# Mutating a minibinder against ribosomal protein uL29m

The target was large ribosomal subunit protein uL29m, from rosids.

Target sequence: MISISYEKNMLMTQRQMLNAQNLRFPNPERLPKVRKSMCRIKHVLTERAIEEPDSRRSAEMKRMINAL

Starting binder sequence: SLTELFKLLKQANELIPLAAKLGISSDARKELKKAFKRFVKDAEDAIKAIAKAAKKGSKKDQKETERLAKVLKQQIAVMKKQIKAL

This is the structural model for those sequences.
Amino acid sequence: MISISYEKNMLMTQRQMLNAQNLRFPNPERLPKVRKSMCRIKHVLTERAIEEPDSRRSAEMKRMINAL
Amino acid sequence: SLTELFKLLKQANELIPLAAKLGISSDARKELKKAFKRFVKDAEDAIKAIAKAAKKGSKKDQKETERLAKVLKQQIAVMKKQIKAL
């Protein structure tokens, strides 16, 4: 479970994103690699949701993964 | 852009407690930890690339990059603890 302190850090990160809009970095392969790693995480979770025998719980799990 | 990296880290941080809630098997847990660790490595590499590029820029860019790198490293440290707990 995410703590309240962690949520405050996430809010500060969002505010700092506005400050970061003007920053650039050389990244043609680094950012796509991070995106690919995220896709793999979601794929593993989705495979576990498909294996859930309760079809109602399975659909809820998929909905939660896709909302993120 | 750097905004996309922040968004990806936010998504990963939200997926970790979801993964714990899903009650996955030992094999799936091992595969998931491996996927999260790979994500952490790729994110750390991206942060290093940002810091390196900022050294070639203005003092303003270097200052902002140090602030952002600190925030990103804090998020990664929290994520590493959560990955261990899976």

All structures were modelled and all effects on binding were predicted from them, with nothing measured.

Round 1. What the binder mutations F36M and A46E did, basically, was leave predicted binding about as it was. Met36 lay against target Ile41, as the phenylalanine had. Glu46 reached target Leu31 but also came near the like-charged target Glu29, so a new contact may have been offset by repulsion. The starting sequence remained the working design.

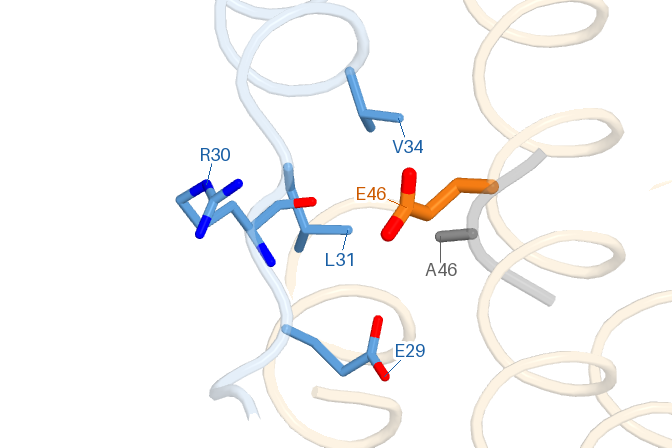
A46E near target Glu29, Arg30, Leu31 and Val34, with the old side chain gray, the new one orange and target residues blue. Dashes in these pictures mark polar contacts in a single prediction; only those that persist from model to model count as bonds in the text.

Round 2. This round looked at L8Q and E31Y, and the predicted call was reduced binding. In the binder's first helix, Leu8 had touched target Val34, Arg35 and Met38, and glutamine let go of Met38. Tyr31, in the second helix, kept the contact with target Val44. A polar amide probably suited the greasy Val34 and Met38 patch poorly, though neither mutation was tested alone. Both were dropped.

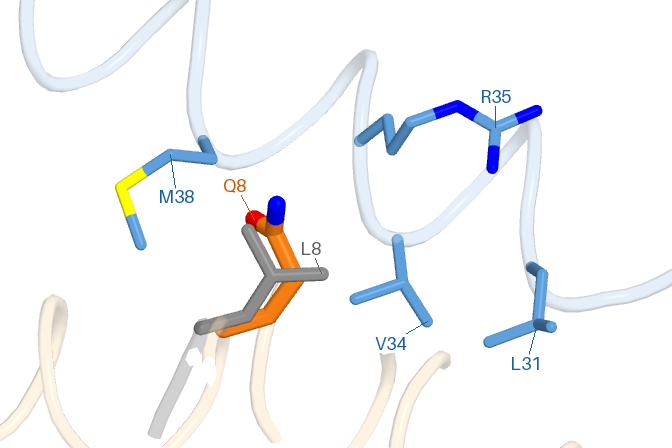
L8Q beside target Leu31, Val34, Arg35 and Met38.

Round 3. In the mutant carrying F36M and A49G, predicted binding was enhanced. Met36 again met target Ile41, which binder Leu15 now reached too, while Gly49, in a loop, gave up the alanine's contact with target Arg30. These contacts did not readily explain the gain. Methionine and glycine both add flexibility, which may have helped the binder settle, although F36M had brought no gain alongside A46E. The pair entered the working design.

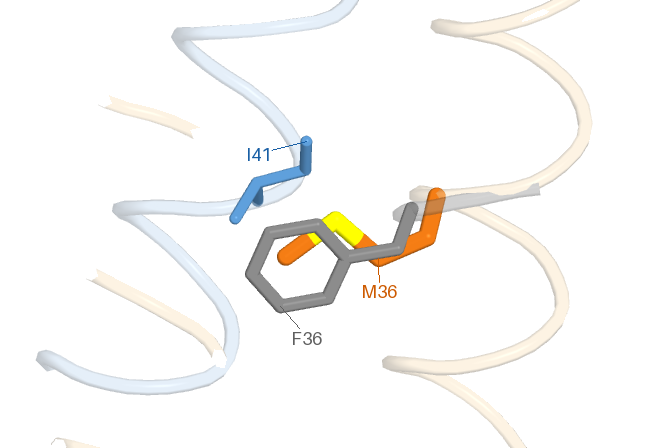
F36M next to target Ile41.

Round 4. What L15K and L68P did was reduce predicted binding. Lys15 kept the leucine's contacts with target Met38, Ile41, Lys42 and Leu45 and hydrogen-bonded to the backbone of target Ile65, but it placed a charge among hydrophobic residues and beside another lysine. Binder Pro68 traded target Gln16 and Met17 for Ala20 and may have strained the fourth helix. Either could have accounted for the loss, and neither was kept.

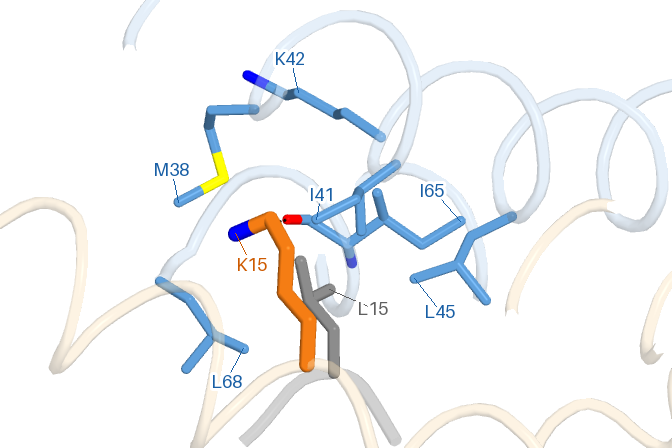
L15K among target Met38, Ile41, Lys42, Leu45, Ile65 and Leu68.

Round 5. Next came L8S, L68A and Q75R, for which the prediction was weaker binding. Ser8 only grazed target Val34 and Met38, and binder Ala68 and Arg75 had no lasting target contact. Binder Phe6 also came away from target Met10, Thr13 and Met17. Shortening two leucines probably removed useful hydrophobic surface, and the working design stayed unchanged.

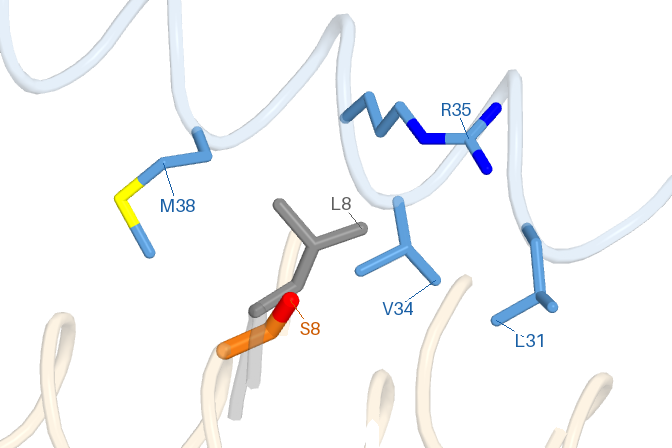
L8S with target Leu31, Val34, Arg35 and Met38.

Round 6. With R38Q and D61S, computed binding was roughly preserved. Gln38 removed a positive charge from beside target Arg40, and Ser61 lost the aspartate's faint contact with target Leu23. Separating like charges can help, but here the repulsion may have been mild, or its relief cancelled by other shifts. The mutations were not carried forward.

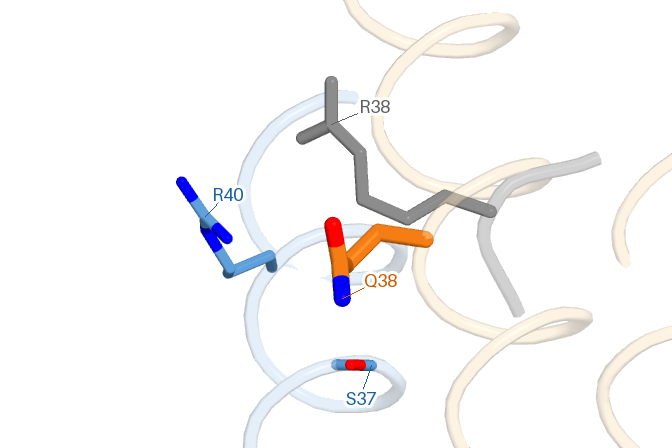
R38Q near target Ser37 and Arg40.

Round 7. The effect of F6Y, K21L and L68R was to lower predicted binding. Binder Phe6 had nestled against target Met10, Thr13, Gln14 and Met17, whereas tyrosine merely brushed Met17. Binder Leu21 remained at the edge of target Met64, and binder Arg68 lay against target Met17 and Ala20. An added hydroxyl and a charge may both have fitted this methionine-rich stretch poorly. All three were discarded.

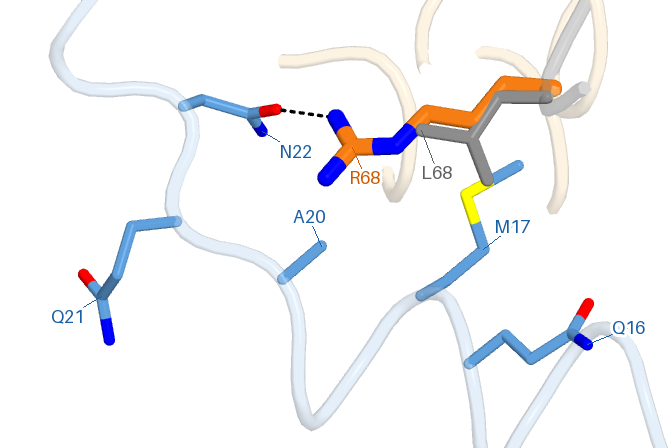
L68R alongside target Gln16, Met17, Ala20, Gln21 and Asn22.

Round 8. For F6T and M36W, the predicted call was reduced binding. The small Thr6 retained only target Met17 from the patch the phenylalanine had covered. Trp36 still touched target Ile41, but binder Leu15 no longer did. Too little bulk at one site and too much at the other was a plausible reading, and the working design stood.

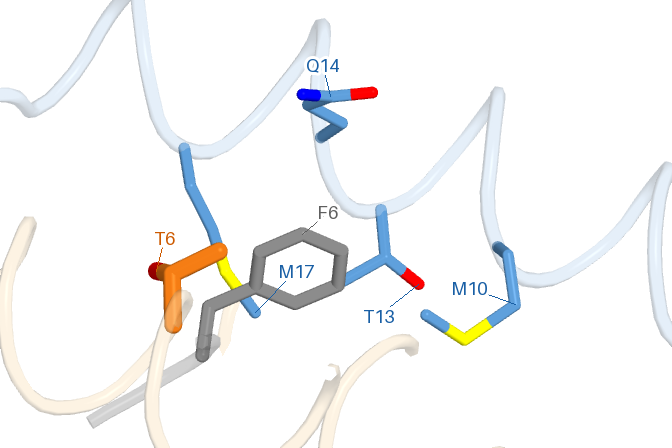
F6T facing target Met10, Thr13, Gln14 and Met17.

Round 9. In the mutant with L18Y and G23T, modelled binding was enhanced. Binder Leu18 had touched target Met64 and Ile65, while the larger tyrosine spread across Glu60, Met61 and Met64. In the following loop, Gly23's backbone hydrogen bond to target Arg48 gave way to bonds from Thr23's backbone and side chain to target Glu52, plus contact with target Pro53. The broad ring and the new hydroxyl may each have helped, and both mutations joined the working design.

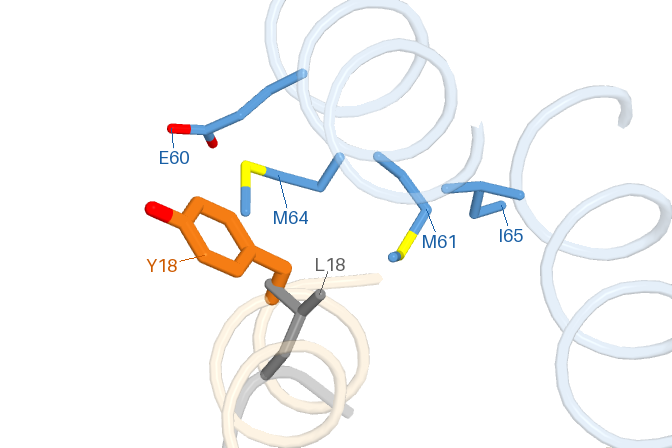
L18Y beside target Glu60, Met61, Met64 and Ile65.

Round 10. What L5Q and K10F did was sharply reduce predicted binding. Binder Leu5 had rested on target Val34, and binder Lys10 on target Gln14. The mutant could not be placed reliably on the target, so its contacts were unknown. Losing a hydrophobic partner for Val34 was one possible cause. The pair was set aside.

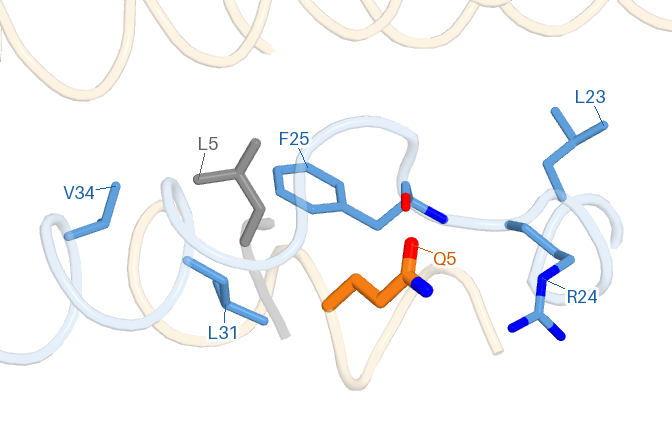
L5Q, with the variant overlaid on the earlier design's pose, near target Leu23, Arg24, Phe25, Leu31 and Val34.

Round 11. This round examined E14D, L32F and D45S, and the prediction was much weaker binding. Asp14 still touched target Leu68, Ser45 gained a hydrogen bond to target Arg30, and Phe32 kept target Leu45 while exchanging Val44 for Ile41. Farther off, binder Tyr18 lost target Glu60 and Met61. The bulkier ring may have shifted the binder's helices, but the cause was not isolated. None was retained.

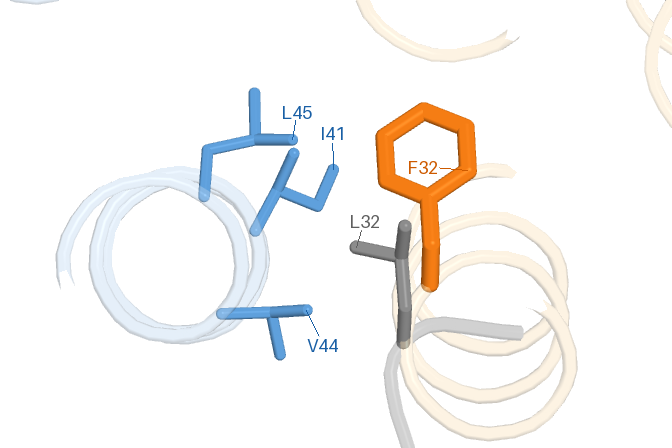
L32F against target Ile41, Val44 and Leu45.

Round 12. With L15M and Q74H, predicted binding was diminished. Binder Met15 kept target Leu45 and Leu68 but moved from Met64 and Ile65 toward Met38 and Lys42. Binder position 74 made no consistent contact before or after. This hinted that branched leucine was better at bridging to the target's final helix, and the working design kept both earlier residues.

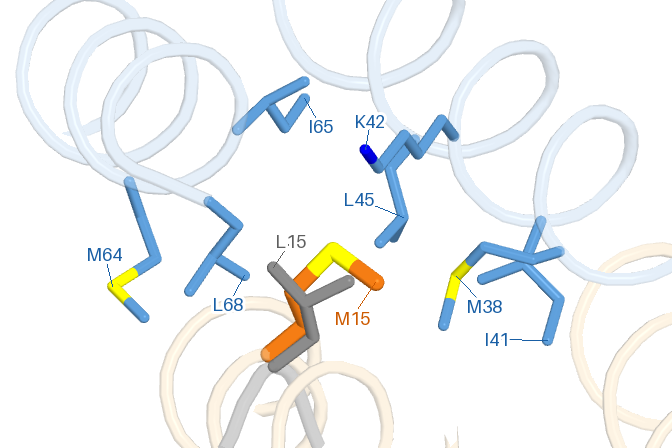
L15M among target Met38, Lys42, Leu45, Met64, Ile65 and Leu68.

Round 13. What K10Q, E14M and K84A did together was boost predicted binding. Met14 touched target Leu68 as the glutamate had, presumably making a better hydrophobic match. Gln10 left target Gln14 and only skimmed Leu11, while binder position 84 stayed off the interface. Elsewhere, binder Thr3 gained contact with target Met17 and a hydrogen bond to the backbone of target Gln21. The credit could not be divided, and all three entered the working design.

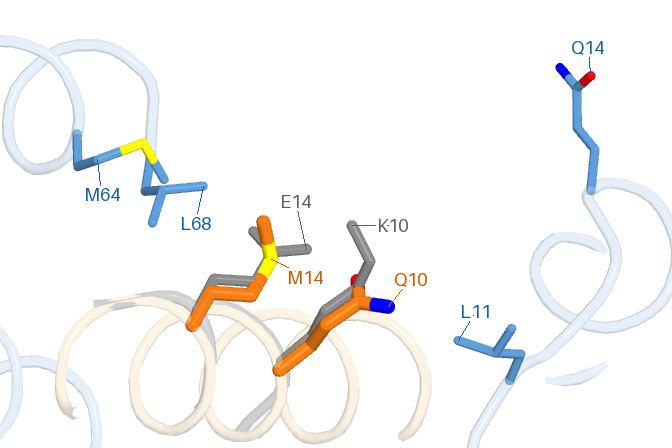
E14M and K10Q with target Leu11, Gln14, Met64 and Leu68.

Round 14. For D27A and A28L, the predicted call was greatly reduced binding. Binder position 27 had no stable target contact in either form. Leu28 kept the alanine's contact with target Arg48 and added Val44, yet binder Leu15 lost target Met64 and binder Thr3 lost its bond to target Gln21. The larger side chain may have acted as a wedge, or Asp27 may have been stabilizing the second helix. Both mutations were dropped.

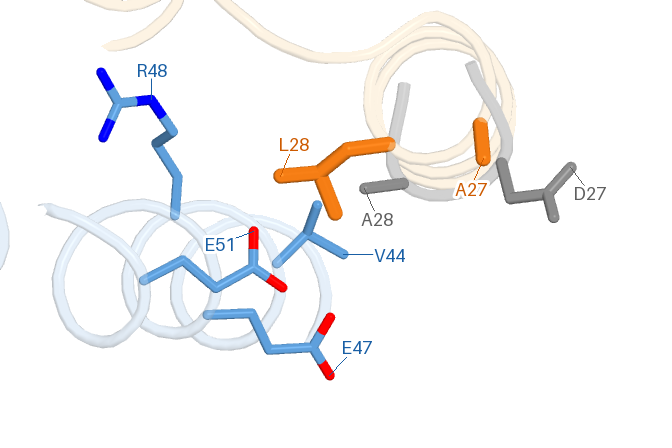
A28L and D27A near target Val44, Glu47, Arg48 and Glu51.

Round 15. In the mutant bearing K7N and K21T, computed binding was strongly diminished. Asn7, like the lysine before it, only brushed target Met17. Binder Lys21 had formed a salt bridge with target Glu60, which the short, neutral threonine could not replace, and binder Thr3 lost its hydrogen bonds to the target backbone. The missing charge pair probably contributed, and the working design kept both lysines.

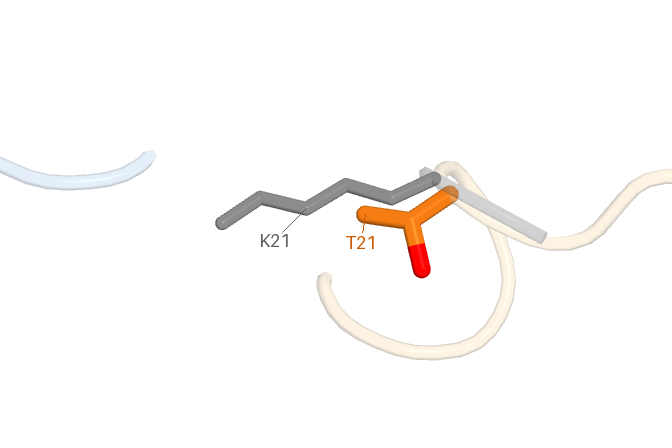
K21T, with the old binder overlaid on the new pose and no target residue near enough to draw.

Round 16. The effect of L5R and K56E was to cut predicted binding severely. Binder Leu5 had sat against target Leu31 and Val34, and the binder's loop residue Lys56 against target Arg24. No dependable arrangement emerged for the mutant. As in round 10, this suggested that position 5 needed a hydrophobic side chain, although it was never mutated alone. Neither mutation was adopted.

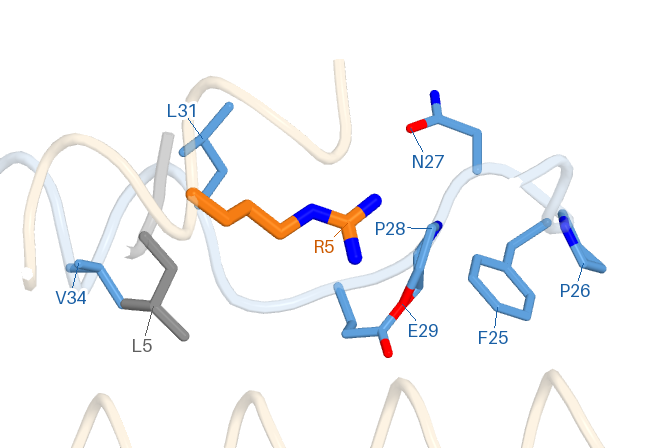
L5R near target Phe25, Pro26, Asn27, Leu31 and Val34.

Round 17. This round looked at K21S and I50A, and the prediction was far weaker binding. Ser21 gave up the salt bridge to target Glu60, while Ala50, in the third helix, touched target Pro28 in place of Pro26. The echo of round 15 pointed toward binder Lys21, though trimming the isoleucine may also have mattered. The working design was left as it was.

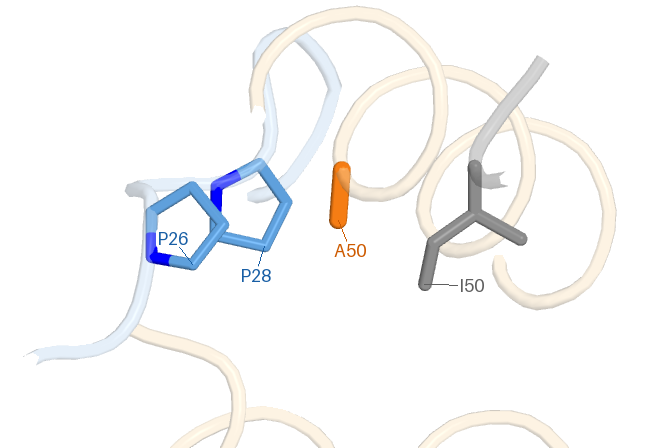
I50A, with the old binder overlaid on the new pose, beside target Pro26 and Pro28.

The best design overall came from round 13 and carried K10Q, E14M, L18Y, G23T, F36M, A49G and K84A. Its interface was modelled with confidence, and its predicted binding was far better than that of the starting design.

Final binder sequence: SLTELFKLLQQANMLIPYAAKLTISSDARKELKKAMKRFVKDAEDAIKGIAKAAKKGSKKDQKETERLAKVLKQQIAVMKKQIAAL

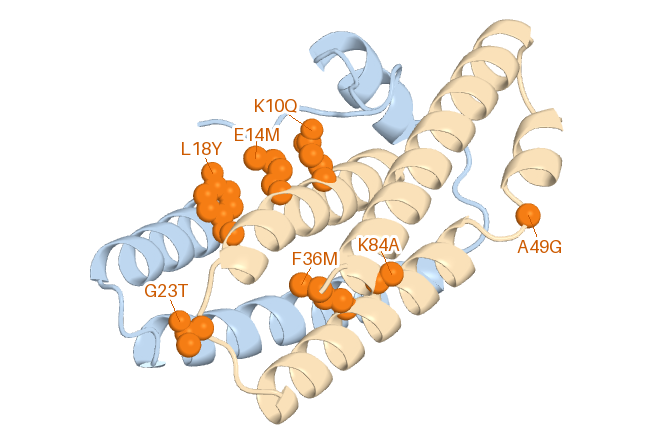
The whole final complex, with the target pale blue, the binder pale orange and side chains that differ from the start as orange spheres.

Against this target, the predictions favored a long hydrophobic face on the binder's first helix. Leu5 and Leu8 covered target Leu31, Val34 and Met38, Phe6 lay by target Met12 and Met17, and Leu15 linked target Leu45 to Met64, Ile65 and Leu68. The gains included a methionine at binder position 14 beside target Leu68 and an aromatic ring at 18 over target Met61 and Met64. On the second helix, the favored design had a small Ala28 by target Arg48, Leu32 on target Val44 and Leu45, and Met36 and the untested Phe39 around target Ile41.

Toward the ends of that face, the predictions favored matched polar groups: binder Lys21 paired with target Glu60, Thr23 bonded to target Glu52, and Thr3 bonded to the target backbone. They disfavored variants with polar or charged residues at binder positions 5, 8 or 15, methionine at 15, replacements for binder Phe6, Lys21 or Leu68, or added bulk at 28 and 32, even when new contacts appeared. Because mutations always came in groups, each of these single-position preferences remained an inference.